The target is a helicase associated domain-containing protein from Streptomycetaceae.

Target sequence: MQPLQAPSPTPAAGRAAKGPSKASQAFQRGLAALTQYIAREGHHRVPRSHTEQITVEGEVTPVRLGVFMSNTKQRRDKLGDPQRAALRELGIEWA

Starting minibinder sequence: SEERERRIRRLLIWFAAMSGVNLNDYFDDAYEVIAAAKNALEAKEKLMEFFEKNREKIGVKREHFEELLREFEEKLKEVLSQ

Here is the predicted structure of the unmutated complex.
Amino acid sequence: MQPLQAPSPTPAAGRAAKGPSKASQAFQRGLAALTQYIAREGHHRVPRSHTEQITVEGEVTPVRLGVFMSNTKQRRDKLGDPQRAALRELGIEWA
Amino acid sequence: SEERERRIRRLLIWFAAMSGVNLNDYFDDAYEVIAAAKNALEAKEKLMEFFEKNREKIGVKREHFEELLREFEEKLKEVLSQ
């Protein structure tokens, strides 16, 4: 049985650069949702229960942004330099 | 202005995230393309040209990427009008 939860987006998945990995795609959706939230709200204090809706390929897609923020902070030592830089540009001080 | 630059950079982050573009070492180059543009339409056109040269880094279908570019232009117009 293969775990289908996206718990640990440990990098370096996949043998070839054919397209974004599932973990990379999940981070990109979280980043997009965060950017959208900040532009609307003017700050990055996201309630833990907050769900942000983004549009992916014409479909409104919910992102559990509060959970994304909490999980990303908890695992910040696992962030790659580009991910960290993007979060810092958004004003995320712990990144 | 510093605030306008910040909004443009954040908009670029949004665009990259929505389009699946990995902007590792390309972020500053993409920003400079936008910053050199005379208006939002030119910025969109230059950004499209920039990513045509880097197509292997785009993680969504072309139709969706072009839709995102139109959205980018609209959002950039709002930033530039401030």

Every structure and every effect on binding described here is a computed prediction, not a measurement.

Q: What happens when the binder takes Met18Gln and His64Ile together?

A: The design ranks far lower, and the starting sequence remains the incumbent. Met18, on the binder's first helix, rests against target Ala32, Ile54 and Thr55. His64, on its fourth helix, touches target Glu57 and hydrogen-bonds to that residue's backbone. Glutamine brings a polar amide to a largely nonpolar patch, and isoleucine's side chain cannot hydrogen-bond. Either could matter, but the variant has no reliable placement on the target to inspect.

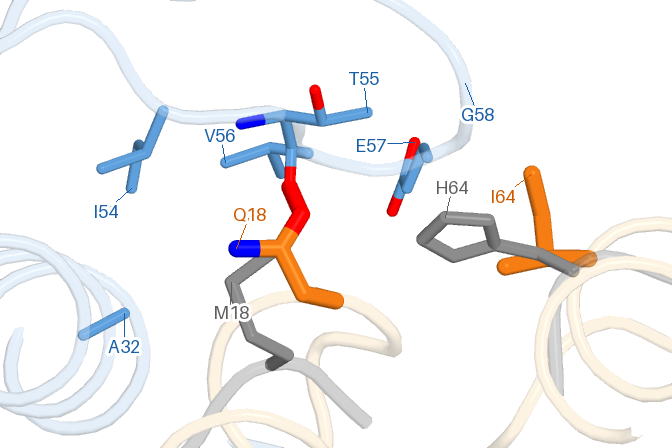
Met18Gln and His64Ile near target Ala32, Ile54, Thr55 and Glu57, with old side chains gray, new ones orange and target residues blue. These views use one predicted model apiece and draw its polar contacts as dashes; a bond that most other predictions lack is treated as absent in the text.

Q: How does the first helix respond to Arg9Tyr, Ala16Ser and Ala17Gln?

A: Predicted binding is much weaker, and the changes are dropped. Binder Arg9 lies against target Glu89, Ala16 only grazes target Gln28, and Ala17 nestles among target Gln28, Leu31 and Ala32. Tyrosine removes a positive charge beside an acid, and glutamine may crowd a space that suits a methyl group. With the binding mode now uncertain, no one change can be blamed.

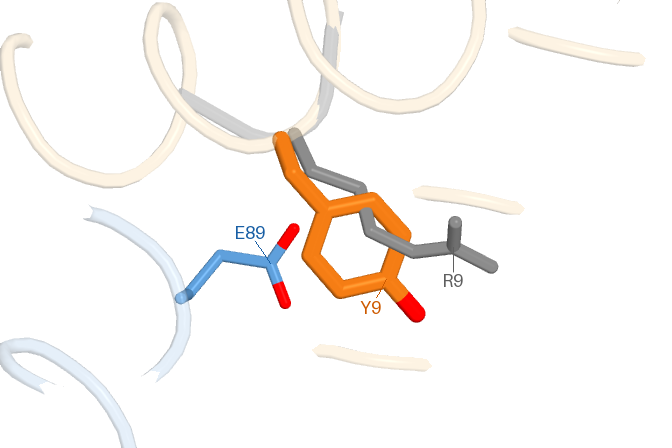
Arg9Tyr beside target Glu89, with the variant laid onto the earlier pose.

Q: What about Met18Asn with Ala35Lys?

A: The pair underperforms badly in silico, with no dependable pose, and is discarded. Ala35, on the binder's second helix, has no regular contact with the target. Suspicion therefore falls on binder position 18, where a short, polar asparagine seems a poor substitute against target Ala32, Ile54 and Thr55, though this round cannot separate the two.

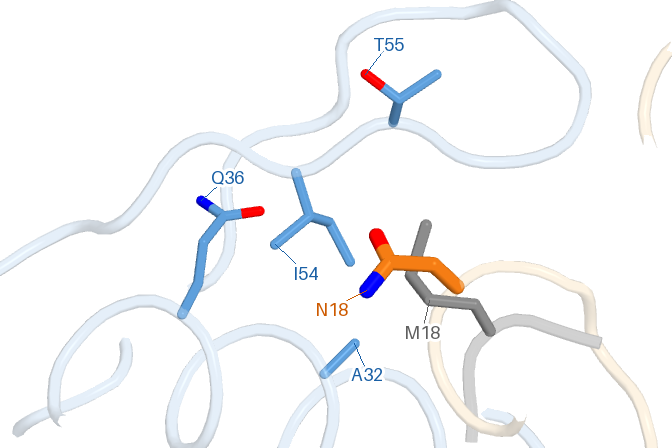
Met18Asn with target Ala32, Gln36, Ile54 and Thr55.

Q: And Arg9Met on its own?

A: The modelled interface deteriorates sharply, so Arg9 stays. This single change is enough to leave the binder without a convincing position. Methionine is long and flexible like arginine but uncharged, which suggests that target Glu89 needs a positive or hydrogen-bonding partner more than a chain to lean on.

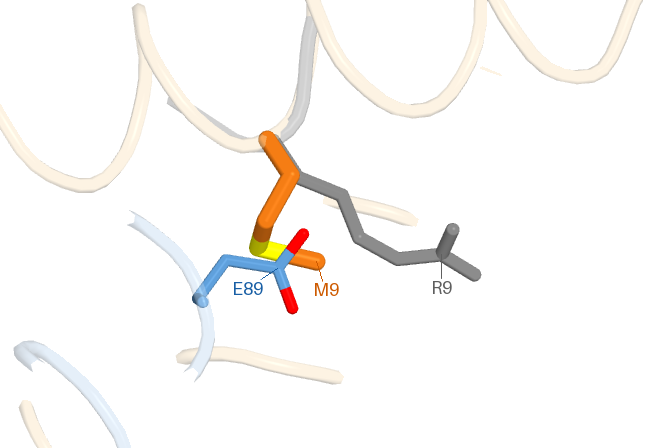
Arg9Met beside target Glu89, with the variant laid onto the earlier pose.

Q: Where do Arg9Leu, Arg10His and Ala17Tyr leave the design?

A: It ranks far below the incumbent, which stands. Binder Arg10 lies along target Leu90 and hydrogen-bonds to the backbone of Glu89 and Leu90, a reach that histidine probably lacks. Leucine again removes the charge at binder position 9, and tyrosine puts a large ring where Ala17 meets the target's helix. All are plausible causes, and the pose is too uncertain to choose among them.

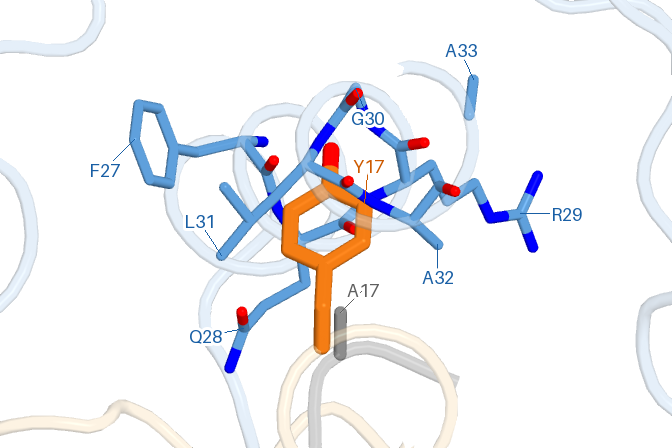
Ala17Tyr against target residues including Gln28, Leu31 and Ala32, with the variant laid onto the earlier pose.

Q: What does Tyr26Leu do?

A: It outperforms the starting design in silico and becomes the incumbent. Position 26 sits in the binder loop after the first helix, and neither side chain keeps in touch with the target, so contacts do not explain the gain. The smaller leucine may let the loop settle differently.

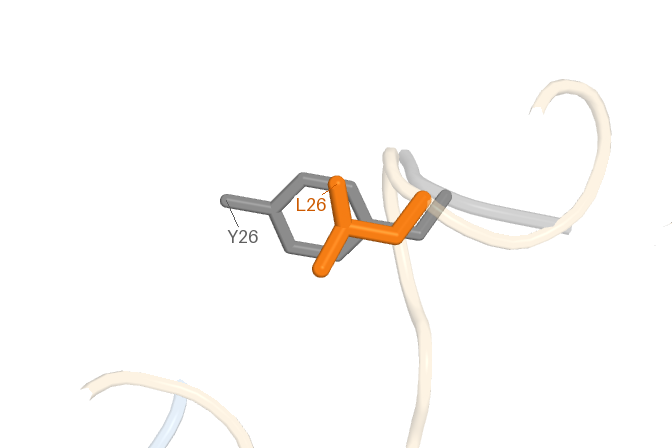
Tyr26Leu, with no target residue close enough to be drawn.

Q: How does Arg6Glu fare?

A: Predicted binding falls steeply, and the change is rejected. Arg6, on the binder's first helix, only brushes target Glu89, yet the variant loses any well-defined pose. Charge acts beyond direct contact, so a likely reading is that the new glutamate repels the target's own.

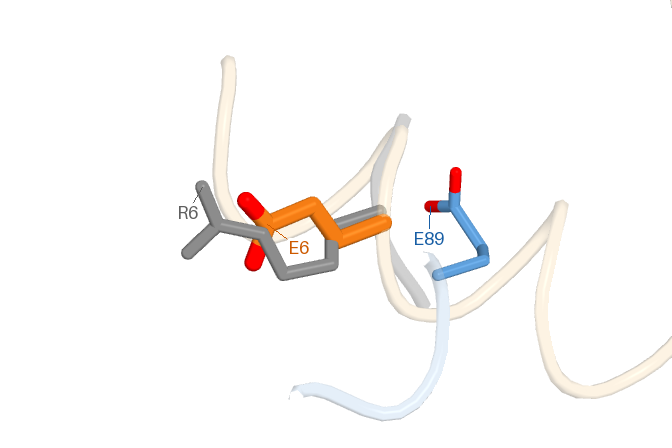
Arg6Glu near target Glu89, with the variant laid onto the earlier pose.

Q: What comes of Arg9Gln, Ala17Gln and Val21His?

A: The trio ranks much lower and is set aside, its placement unresolved. Glutamine at binder position 9 can hydrogen-bond but offers target Glu89 no charge. At position 17 it adds bulk against target Leu31 and Ala32. Binder Val21 bonds to target Gln28 through its backbone, which histidine could also do in principle. Losing Arg9 may be explanation enough, so this says little about the other two.

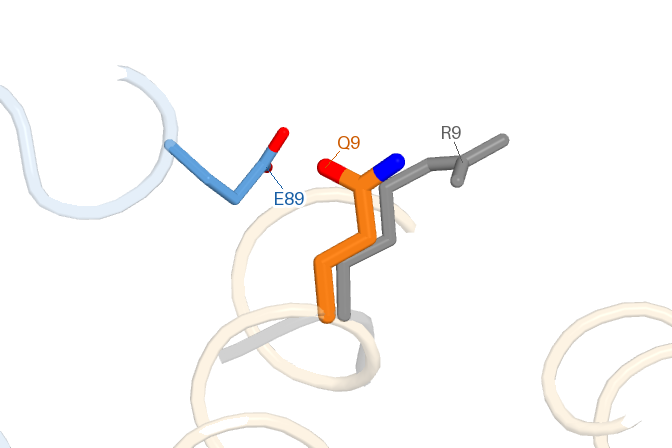
Arg9Gln beside target Glu89, with the variant laid onto the earlier pose.

Q: Suppose the binder takes Ile13Lys, Asn22Ser and Lys57Trp?

A: The modelled interface deteriorates severely, with no trustworthy pose, and none is kept. Binder Ile13 sits among target Leu31, Ala86, Glu89 and Leu90, a mostly hydrophobic patch. Binder Asn22 only skims target Gln28 and Pro82, and Lys57, on the third helix, has no lasting contact. Burying a charge at position 13 is the leading suspect, though it is not isolated here.

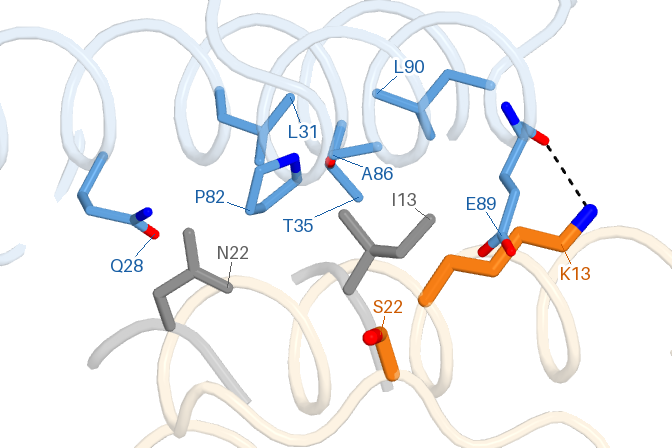
Ile13Lys and Asn22Ser with target residues including Gln28, Leu31, Pro82, Ala86 and Leu90.

Q: What is the effect of Arg10Gln with Val21Met?

A: Predicted binding is far weaker, and the incumbent holds. Binder Gln10 still lies against target Leu90, but arginine's hydrogen bonds to the backbone of target Glu89 and Leu90 are gone. Binder Met21 merely grazes target Gln28, without valine's backbone bond, and binder Ile13 loses touch with target Leu31. The first helix appears to loosen at several points, with neither change clearly responsible.

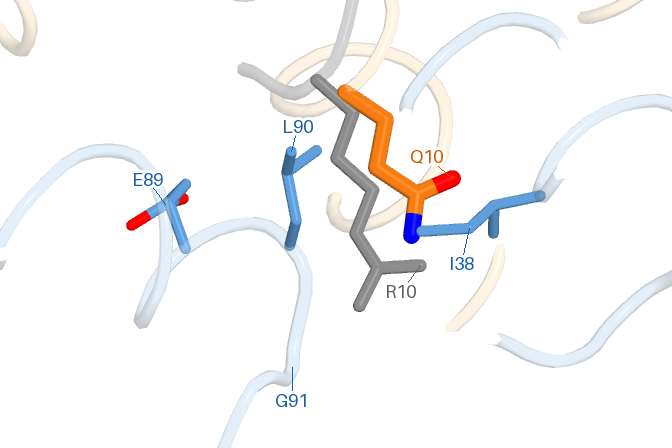
Arg10Gln with target Ile38, Glu89, Leu90 and Gly91.

Q: How do Met18Phe and Asn22His compare with the incumbent?

A: They underperform it by a wide margin in silico and are dropped. Binder Met18 now contacts target Ala32 and Thr55. Phenylalanine is hydrophobic too, but its rigid ring may not fit where a flexible chain does. The histidine, replacing a residue that lightly touches target Gln28 and Pro82, could also contribute, and no clear pose emerges to settle it.

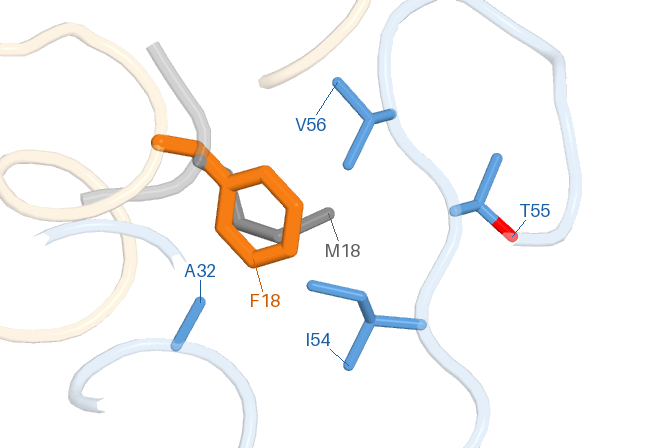
Met18Phe with target Ala32, Ile54, Thr55 and Val56.

Q: What does Met18Asn do alone?

A: It ranks far lower, and Met18 is retained. The binder again cannot be placed reliably, so Ala35Lys was not needed for the earlier loss. Taken with the glutamine and phenylalanine variants, this suggests that the surface by target Ala32 and Thr55 prefers a side chain that is both nonpolar and pliable.

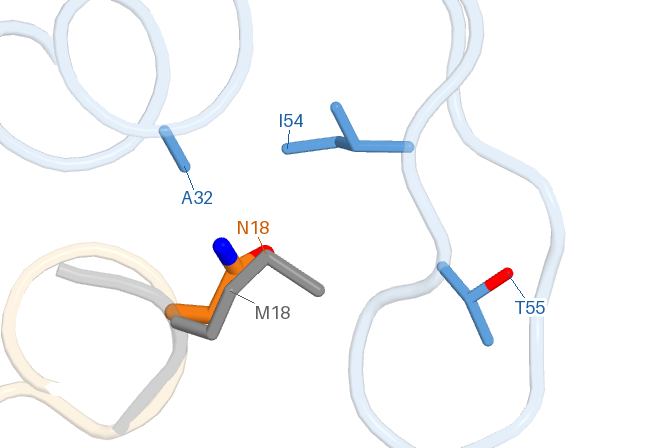
Met18Asn near target Ala32, Ile54 and Thr55, with the variant laid onto the earlier pose.

Q: And Ile13Lys alone?

A: Predicted binding weakens drastically, so Ile13 stays. This change suffices to leave the pose in doubt. Although target Glu89 is close enough to seem a partner for lysine, target Leu31, Ala86 and Leu90 make the site mainly nonpolar, and burying a charge there probably costs more than any pairing returns.

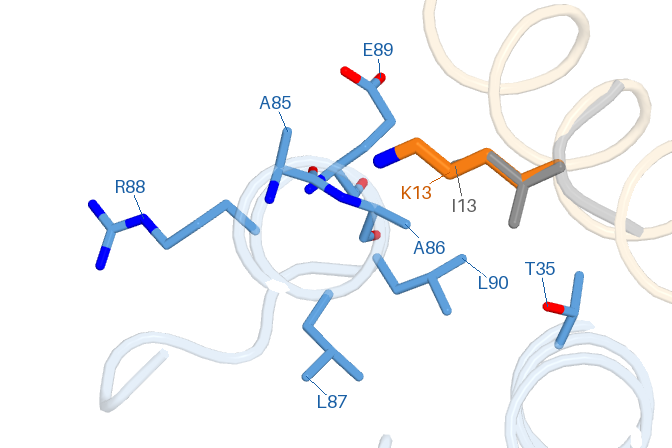
Ile13Lys near target residues including Ala86, Glu89 and Leu90, with the variant laid onto the earlier pose.

Q: What follows from Gly20Ser and Glu32Leu?

A: The modelled interface improves, and both changes join the incumbent. Binder Ser20 lightly touches target Gln28, where glycine had no regular contact, and binder Trp14 gains a contact with target Ala32. Position 32 of the binder, on its second helix, stays clear of the target before and after. Serine may steady the first helix by being less flexible than glycine, but the credit belongs to the pair.

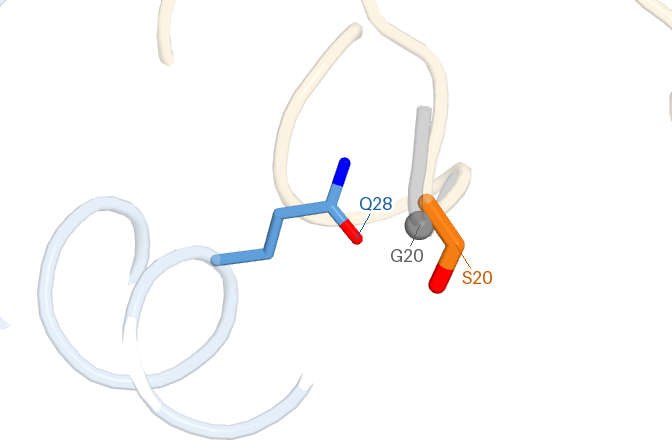
Gly20Ser beside target Gln28.

Q: What about Ser19Val and Asp25Leu?

A: The design ranks lower, and the pair is not adopted. Neither position, one on the binder's first helix and one in the following loop, holds a target contact in either form. Binder Val21 gains contacts with target Pro20 and Gln28, while binder Met18 loses target Thr55 and binder His64 loses target Glu57. The effect seems indirect, and the trade unfavorable.

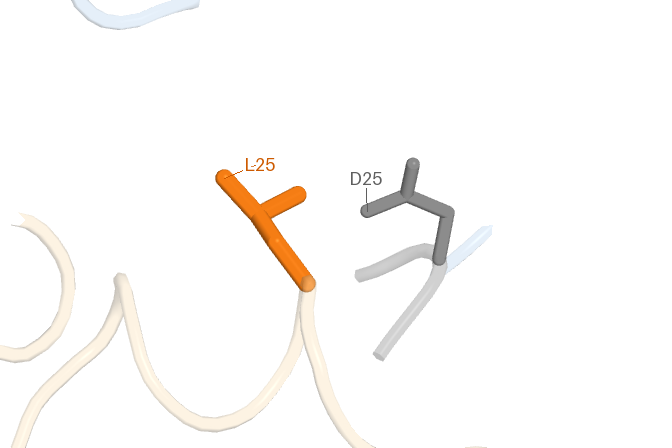
Asp25Leu, with the old binder laid onto the new pose and no target residue close enough to be drawn.

Q: How does His64Ile do by itself?

A: It underperforms the incumbent in silico and is left out. Binder His64 rests against target Glu57, whereas isoleucine hardly reaches it. In this pose, the polar ring appears to meet that acidic loop residue better than a branched hydrocarbon does.

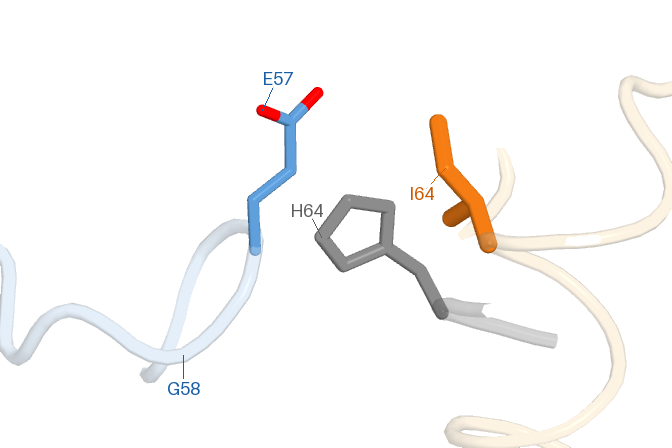
His64Ile near target Glu57 and Gly58.

Q: What happens when Asp25Leu, Lys44Tyr and His64Ile come together?

A: Predicted binding is much stronger, and all three enter the incumbent. The binder shifts on the target. Its Leu25 makes a backbone hydrogen bond to target Gln25, and Ile64 now sits against target Glu57. Binder Ser20 and Val21 gain contact with target Gln28, and Val21 with Arg29 too, while binder Met18 gives up target Thr55. Tyr44, on the binder's third helix, stays off the target, as lysine did.

Asp25Leu and His64Ile each appeared in lower-ranking designs, so their value seems to depend on context, perhaps on the shifted pose. No variant tests Lys44Tyr alone, so the gain belongs to the combination.

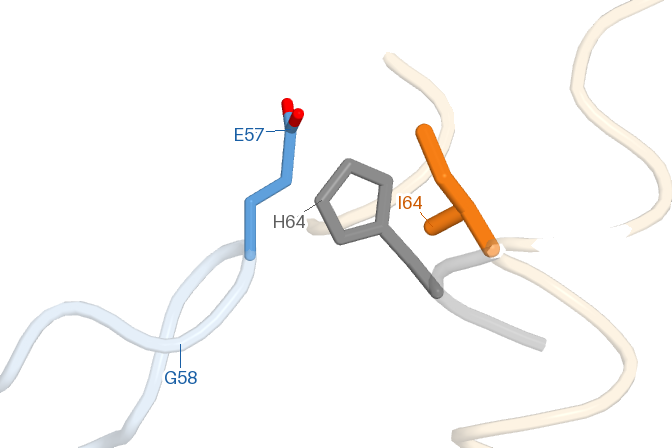
His64Ile with target Glu57 and Gly58.

Q: What is the result of Ser20Gln, Asn22Asp and Tyr31Gln?

A: The modelled interface deteriorates markedly, and the incumbent is kept. Binder Tyr31, on the second helix, hydrogen-bonds to target Gln28 and lies against Gln28, Leu31, Pro82 and Ala86. Glutamine keeps none of this. Binder Asn22 touches target Val56 and bonds to the backbone of Glu57, whereas aspartate only brushes target Gln28, perhaps because it lacks the amide donor and is repelled by Glu57. Binder Gln20 touches target Gln25 but loses serine's backbone bond there and its contact with target Gln28. The whole pose differs, so these losses cannot be assigned separately.

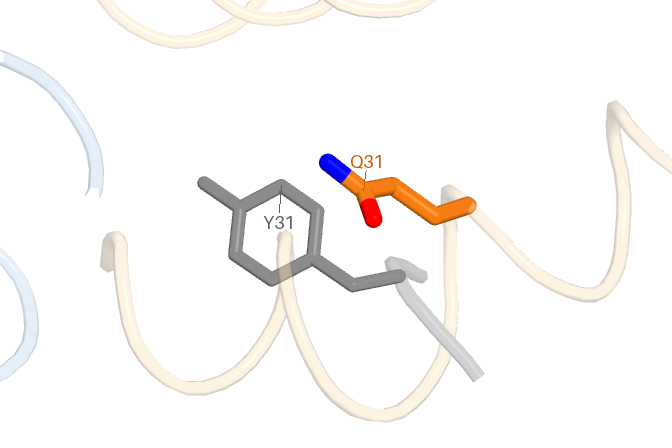
Tyr31Gln, with the old binder laid onto the new pose and no target residue close enough to be drawn.

The best design overall carries Gly20Ser, Asp25Leu, Tyr26Leu, Glu32Leu, Lys44Tyr and His64Ile. It ranks far above the start, and its interface is predicted with confidence.

Final sequence: SEERERRIRRLLIWFAAMSSVNLNLLFDDAYLVIAAAKNALEAYEKLMEFFEKNREKIGVKREIFEELLREFEEKLKEVLSQ

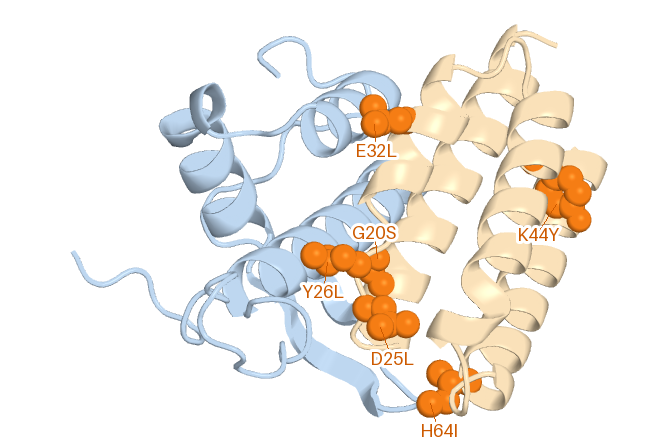
The final complex, with the target pale blue, the binder pale orange and side chains that differ from the start as orange spheres.

For this target, the predictions favor a binder helix with a positive end and a nonpolar middle. Arg9 forms a salt bridge with target Glu89, and Arg10 bonds to the backbone of target Glu89 and Leu90. Hydrophobic Ile13 covers target Leu31 and Ala86, while Trp14 meets target Thr35 and bonds to Gln36. Small Ala17 and flexible Met18 fit against target Ala32.

The final pose also spreads the predicted interface further along the binder. Ser20 and Leu25 make backbone bonds to target Gln25, Val21 touches target Gln28, Arg29 and Val56, and Asn22 and Ile64 meet target Glu57. Binder Asp28 bonds to target Gln28 and Gln83, and aromatic Tyr31 spans target Gln28, Leu31, Pro82 and Ala86. Two leucines that arrived without contacts now have them, Leu26 with target Pro20, Ser24 and Gln28, and Leu32 with target Asp81 and Pro82.

The predictions argue most directly against an acid at binder position 6, an uncharged residue at 9, a charge at 13 and a short polar side chain at 18. With less certainty, because those changes came in groups, they also disfavor enlarging Ala17 or Val21 and replacing Arg10, Asn22 or Tyr31.